# An antibody Fv against a PepSY domain-containing protein

The starting design is an antibody Fv modelled against a PepSY domain-containing protein from a Candidatus Competibacteraceae bacterium. Every structure and binding effect here comes from computation, not measurement.

Target sequence: MKFFYSSLLGLLLCLGPSALWAQNAADIAADMARAETGGRVLSVQPSRQPNRPGFEVKVLLPNGTVQIRFYNPQ

Starting heavy and light chains: VH: QVQLVQSGAEVKKPGSSVKVSCKASGGTFSDYAYSWVRQAPGQGLEWMGSINRKYDAINYAQKFQGRVTITADESTSTAYMELSSLRSEDTAVYYCARADGDRFDHWGQGTLVTVSS VL: DIQMTQSPSSVSASVGDRVTITCRASQGVSGYLNWYQQKPGKAPKLLIYAADNLQSGVPSRFSGSGSGTDFTLTISSLQPEDFATYYCQQVYSPITFGQGTKVEIK

Numbering is sequential along each chain. The Fv sits on the target's strands and the loop containing Pro62 and Asn63. Heavy Trp47, Ser50 and Asn59 surround that loop with light Val91, Ser93 and Ile95. Heavy Tyr55 covers target Leu42, Leu60 and Val66, while heavy Gly101 and Asp102 follow the strand from target Thr65 to Gln67. Light Tyr32 and Tyr92 flank target Arg69.

Each mutant is made from, and compared with, the running best.

## The target's loop and neighboring strands

The first mutant combines heavy Ser50→Gly, heavy Asp102→Arg and light Ser93→Ala, and the calculation strongly disfavors it. No reliable pose emerges. Both serines originally hydrogen-bond to target Asn63, and the aspartate to target Gln67. A long, positive arginine may suit that spot poorly, but the three effects cannot be separated.

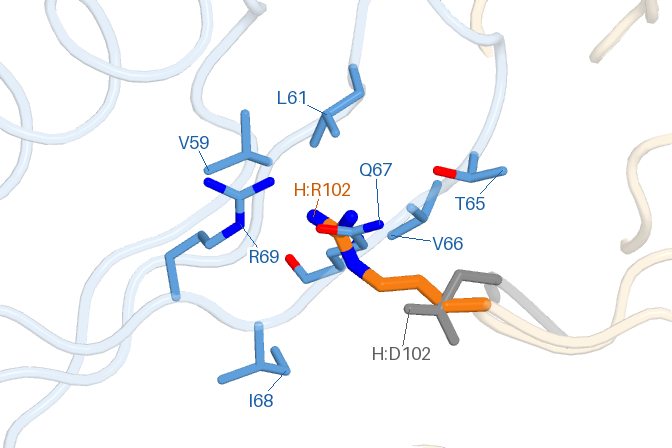
Heavy Asp102→Arg overlaid on the earlier pose near target Thr65 and Gln67, with the old side chain gray, the new one orange and target residues blue. These views use one predicted model apiece and draw its polar contacts as dashes; the text follows the consensus of the predictions, so the two can differ.

With heavy Tyr55→Phe, heavy Gly101→Ile and light Tyr32→Trp, predicted binding is much weaker, and the model cannot place the Fv with confidence. Tryptophan lacks the hydroxyl that probably links light Tyr32 to the backbone of target Ile68, and branched isoleucine might strain the backbone pairing of heavy 101 with target Val66.

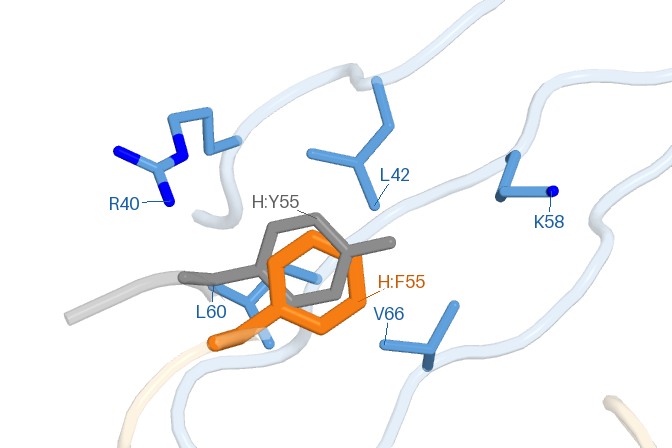
Heavy Tyr55→Phe beside target Arg40, Leu42, Leu60 and Val66.

Heavy Asn59→Ser alone is predicted to be harmless, with no real gain. Serine keeps the hydrogen bond to the backbone of target Pro62 and adds one to Gly64. It rests less on Pro62, and heavy Asp102 loses contact with target Thr65, so gains and losses may cancel. The starting design stays.

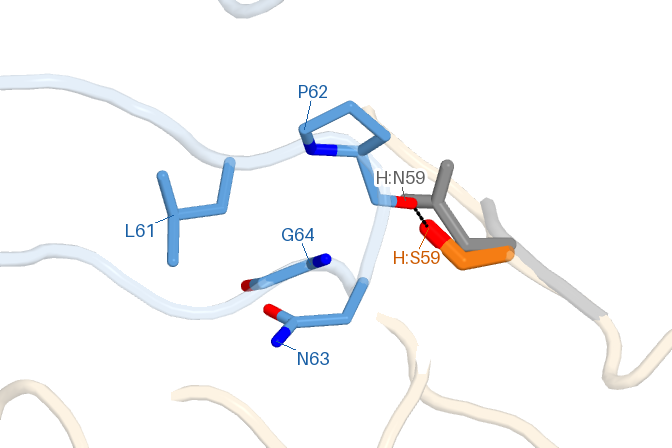
Heavy Asn59→Ser beside target Pro62, Asn63 and Gly64.

Predicted affinity falls sharply for heavy Asn52→Leu, Tyr55→Leu and Asp102→Trp, which yield no dependable pose. Leucine offers less surface than the ring that covered target Leu42, Leu60 and Val66, and tryptophan puts bulk where a small acid bonded to target Gln67. Either could contribute.

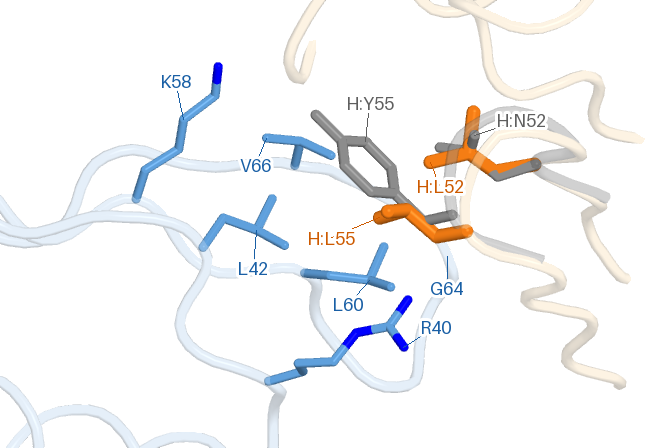
Heavy Tyr55→Leu and Asn52→Leu overlaid on the earlier pose near target Leu42, Leu60 and Val66.

Heavy Ser50→Asn, heavy Tyr55→Met and light Val91→Pro together are predicted to destabilize the complex greatly, leaving its arrangement uncertain. Light Val91 uses its backbone to bond with target Asn63 and Gln67. Proline restricts the backbone and has no amide hydrogen, which makes it one plausible cause.

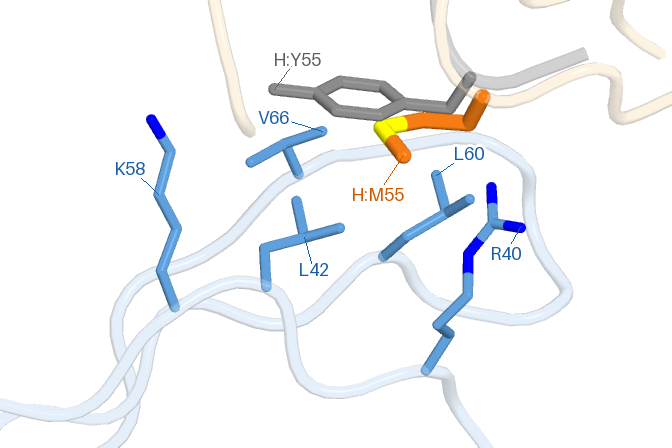
Heavy Tyr55→Met overlaid on the earlier pose near target Arg40, Leu42 and Leu60.

Combining heavy Ser50→Ala, heavy Asn52→Val and light Tyr32→Phe is predicted to be harmful. Phenylalanine still lies against target Gln67 and Arg69, but the bond to the Ile68 backbone disappears, as does the bond from heavy 50 to target Asn63. Heavy Tyr55 also leaves target Val66. New contact from heavy Val52 and Ala33 with target Gly64 apparently does not compensate.

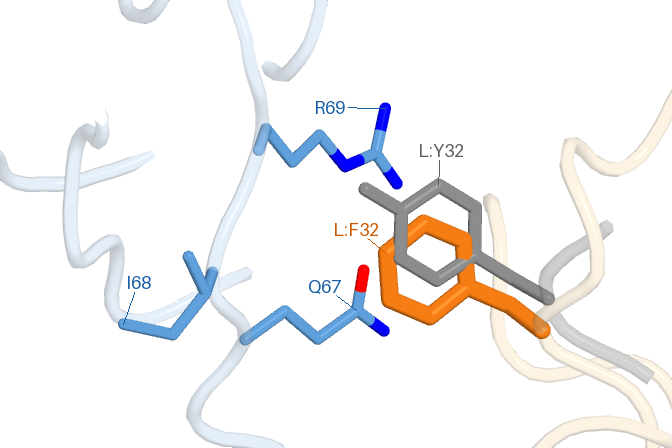
Light Tyr32→Phe beside target Gln67, Ile68 and Arg69.

The calculation heavily disfavors heavy Ala33→Ser, heavy Asp102→Asn and light Ser93→Trp, and finds no convincing pose. Asparagine keeps the shape of the aspartate facing target Gln67 but removes its charge, while tryptophan may crowd target Asn63.

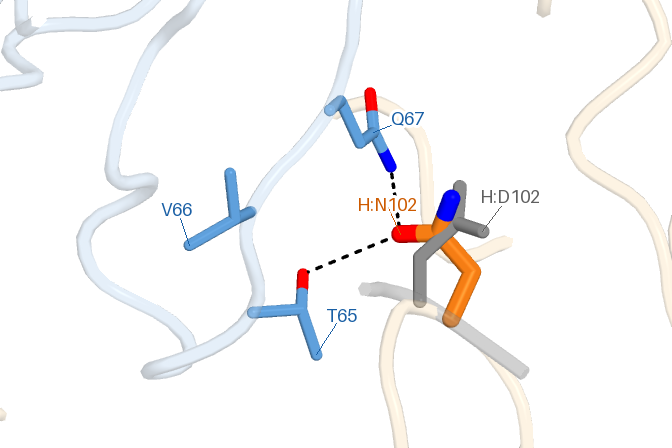
Heavy Asp102→Asn beside target Thr65, Val66 and Gln67.

## The surface around target Leu60 and Val66

Heavy Ser50→Ile, Asn52→Ile and Ala57→Tyr leave predicted binding about level. The new tyrosine lies across target Leu60, Pro62 and Gly64 and bonds to the Pro62 backbone. However, heavy Ile50 trades the bond to target Asn63 for contact with Gly64, and heavy Tyr55, heavy Asn59 and light Tyr92 each lose some packing. This looks like an even exchange, and it is not kept.

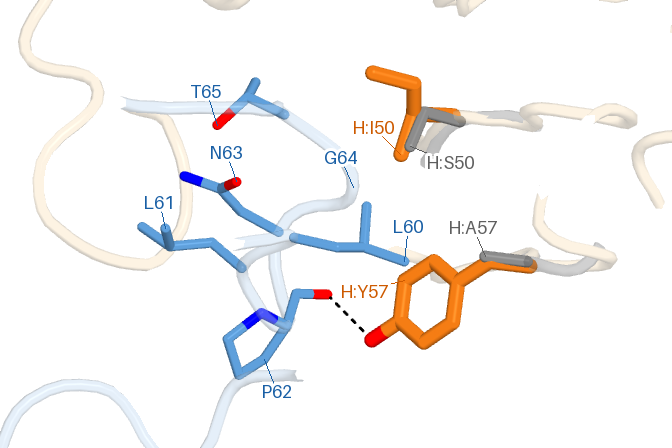
Heavy Ala57→Tyr and Ser50→Ile beside target Leu60, Pro62, Asn63 and Gly64.

For heavy Thr28→Ser and Asn52→Tyr, predicted affinity rises. Heavy 28 has no lasting target contact in either form, so the tyrosine is the likelier cause. Where asparagine only grazed the target, the ring settles on Leu60 and Val66. Burying these nonpolar side chains seems to outweigh losing the bond from heavy Ser50 to target Asn63 and the contact of heavy Tyr55 with target Val66. This becomes the running best.

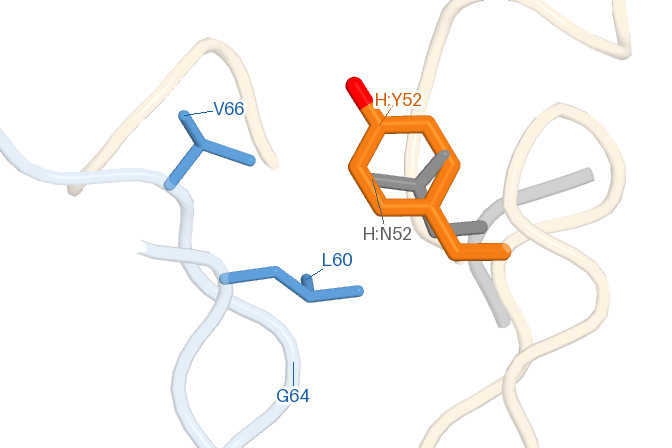
Heavy Asn52→Tyr beside target Leu60, Gly64 and Val66.

A mutant with heavy Ala33→Thr, Asn59→Val and Gly101→Met has far weaker predicted binding. The Fv adopts a different pose: heavy 59 moves from target Pro62 to Leu42, Leu60 and Val66, and heavy 101 leaves target Val66 for Gln45 and Arg48. These contacts belong to another arrangement and say little about the original site.

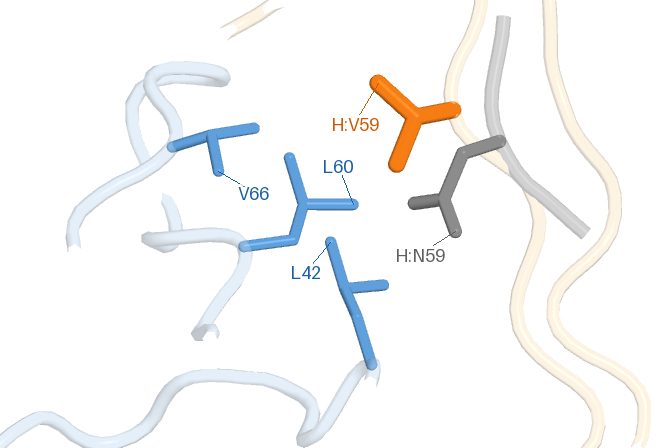
Heavy Asn59→Val near target Leu42, Leu60 and Val66, with the two designs superimposed.

Heavy Ser50→Pro, heavy Tyr55→Phe and light Tyr92→Phe are predicted to be very harmful, and no trustworthy pose results. Light 92 loses the hydroxyl that presumably bonds to target Glu36, and proline could distort the heavy-chain strand beside target Asn63.

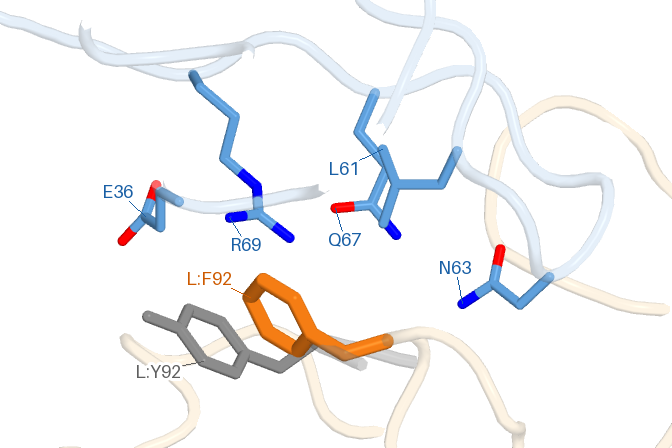
Light Tyr92→Phe overlaid on the earlier pose near target Glu36 and Arg69.

On its own, heavy Tyr52→Phe makes little difference to predicted affinity. Phenylalanine covers target Leu60 and Val66 just as tyrosine does, suggesting that the ring matters here and the hydroxyl is dispensable. The running best keeps tyrosine.

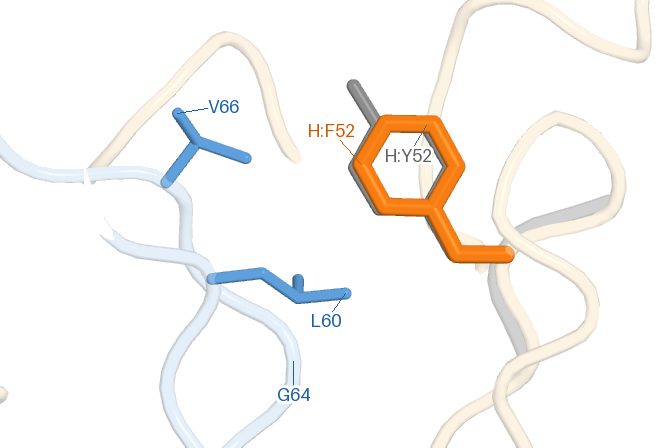
Heavy Tyr52→Phe beside target Leu60, Gly64 and Val66.

The single replacement heavy Gly101→Tyr is favored by the calculation. Glycine offered only a backbone bond to target Val66. Tyrosine lies against target Lys58, Val66 and Ile68 and hydrogen-bonds to Lys58, a natural fit for a nonpolar ring with a polar tip. Heavy Asp102 also recovers its bond to target Gln67, and heavy Asn59 meets target Gly64. The mutant is carried forward as the running best.

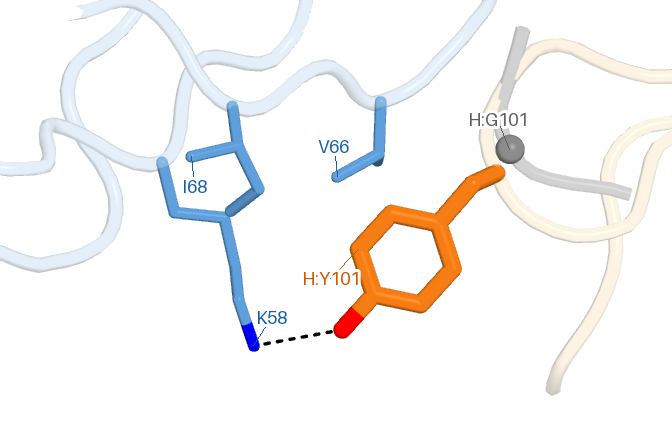
Heavy Gly101→Tyr beside target Lys58, Val66 and Ile68.

## Around target Asn63 and Gln67

Light Ser93→Thr is predicted to destabilize the complex. Serine's backbone bonds to target Asn63, whereas threonine only brushes that residue. The added methyl group probably shifts the backbone, showing how a side chain can affect a bond it does not itself make.

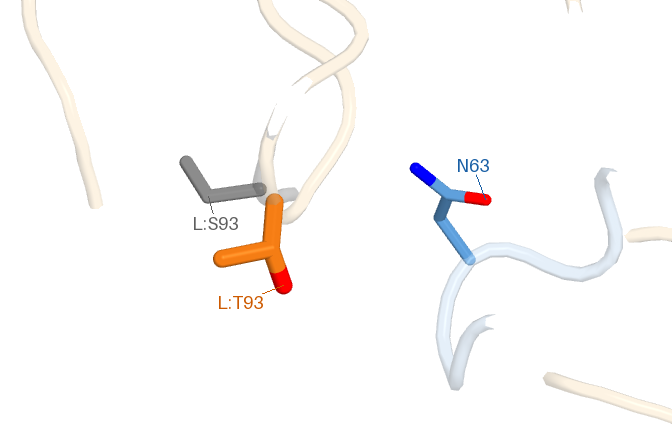
Light Ser93→Thr beside target Asn63.

Predicted affinity drops steeply with heavy Ser50→Asn, Tyr52→Gln and Asp102→Asn, and the pose is unresolved. Glutamine removes the ring from target Leu60 and Val66. Heavy 102 also changes, after touching target Thr65 and bonding to Val66 and Gln67, so no single cause stands out.

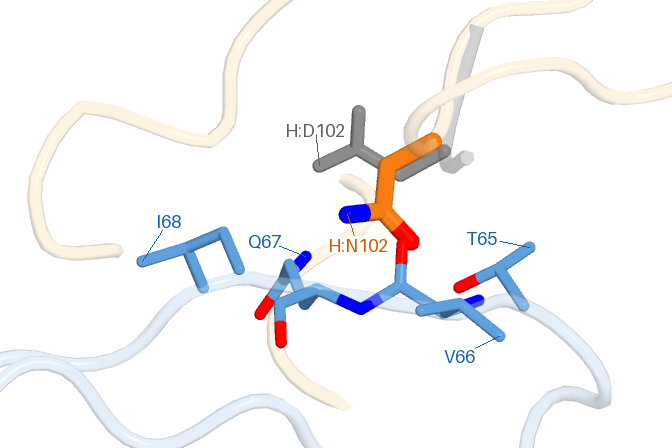
Heavy Asp102→Asn overlaid on the earlier pose near target Thr65, Val66 and Gln67.

With heavy Ala57→Leu, heavy Asn59→Ser and light Pro94→Thr, predicted binding is stronger. Leucine reaches target Leu60, and serine bonds to the backbone of target Pro62 and Gly64. Threonine, whose backbone has the amide hydrogen that proline lacks, bonds to target Asn63, as heavy Ser50 does again. In return, light Val91 loses its bond to target Asn63, and heavy Asp102 its packing against target Thr65 and Gln67. Asn59→Ser was neutral earlier, so the gain may depend on the combination. All three replacements enter the running best.

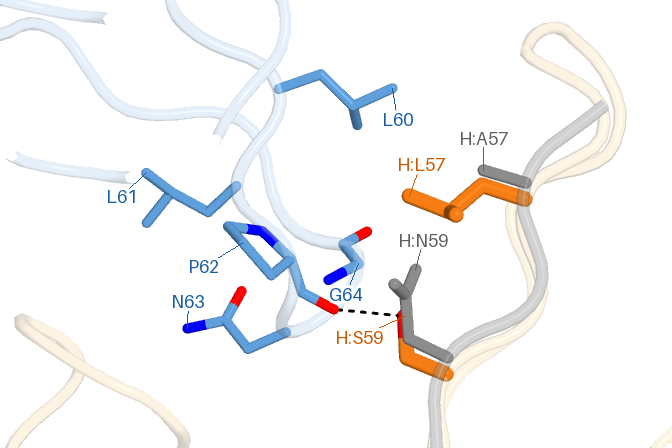
Heavy Asn59→Ser and Ala57→Leu beside target Leu60, Pro62, Asn63 and Gly64.

Heavy Leu57→Ala with light Thr94→Asp neither stabilizes nor destabilizes the predicted complex appreciably. Contact with target Leu60 fades and light 94 loses its bond to target Asn63, but light Ser93 now supplies one. Neither leucine nor threonine appears essential, though the running best retains both.

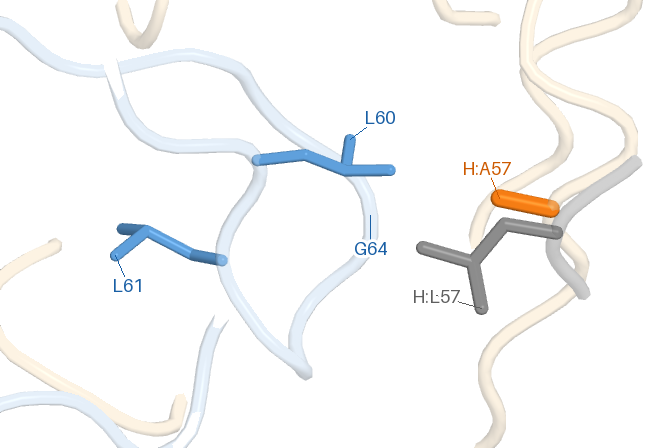
Heavy Leu57→Ala beside target Leu60, Leu61 and Gly64.

Heavy Asp102→Asn paired with light Ile95→Pro is strongly disfavored by the calculation, with no credible pose. The aspartate had bonded to target Val66 and Gln67, and the isoleucine had rested against target Asn63. Either the lost charge or the constrained backbone could be responsible.

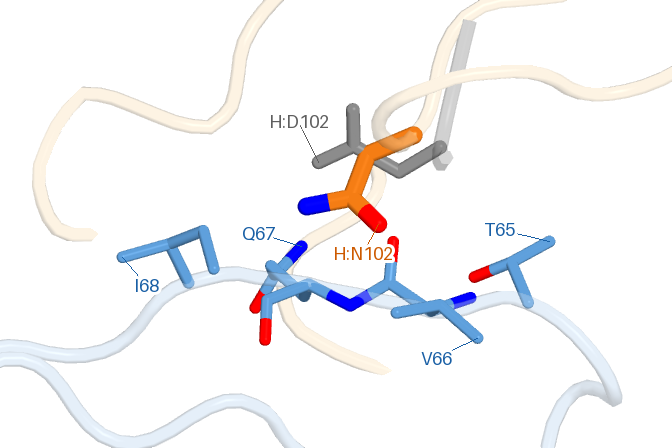
Heavy Asp102→Asn overlaid on the earlier pose near target Val66, Gln67 and Ile68.

## The interface as a whole

The best design carries heavy Thr28→Ser, Asn52→Tyr, Ala57→Leu, Asn59→Ser and Gly101→Tyr, plus light Pro94→Thr. Its predicted binding is far stronger than the starting design's, and its interface is modelled with confidence.

Final heavy and light chains: VH: QVQLVQSGAEVKKPGSSVKVSCKASGGSFSDYAYSWVRQAPGQGLEWMGSIYRKYDLISYAQKFQGRVTITADESTSTAYMELSSLRSEDTAVYYCARADYDRFDHWGQGTLVTVSS VL: DIQMTQSPSSVSASVGDRVTITCRASQGVSGYLNWYQQKPGKAPKLLIYAADNLQSGVPSRFSGSGSGTDFTLTISSLQPEDFATYYCQQVYSTITFGQGTKVEIK

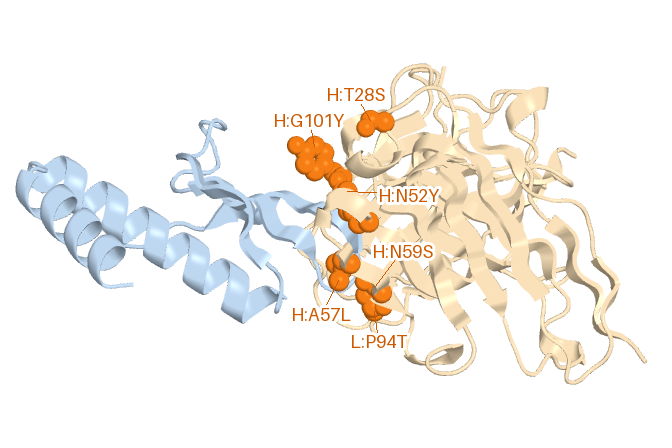
The final complex, with the target pale blue, the binder pale orange and side chains that differ from the start as orange spheres.

The predictions favor aromatic rings over the target's exposed nonpolar strand surface: tyrosine at heavy 101 against target Lys58, Val66 and Ile68, and tyrosine or phenylalanine at heavy 52 near target Val66. Around the target's Pro62–Gly64 loop they favor hydrogen bonding, supplied here by serines at heavy 50 and 59 and the backbone at light 93 or 94, with heavy Trp47 and light Ile95 against target Asn63. Heavy 57 tolerates several sizes.

They also favor keeping heavy Tyr55 over target Leu42 and Leu60, heavy Asp102 at target Gln67, and light Tyr32 and Tyr92 bonded to target Ile68 and Glu36, respectively. Every mutant altering these fares worse, although always with other replacements present. The same caveat applies to avoiding proline at heavy 50, light 91 and light 95. At light 93 the evidence is direct: even threonine in place of serine lowers predicted affinity.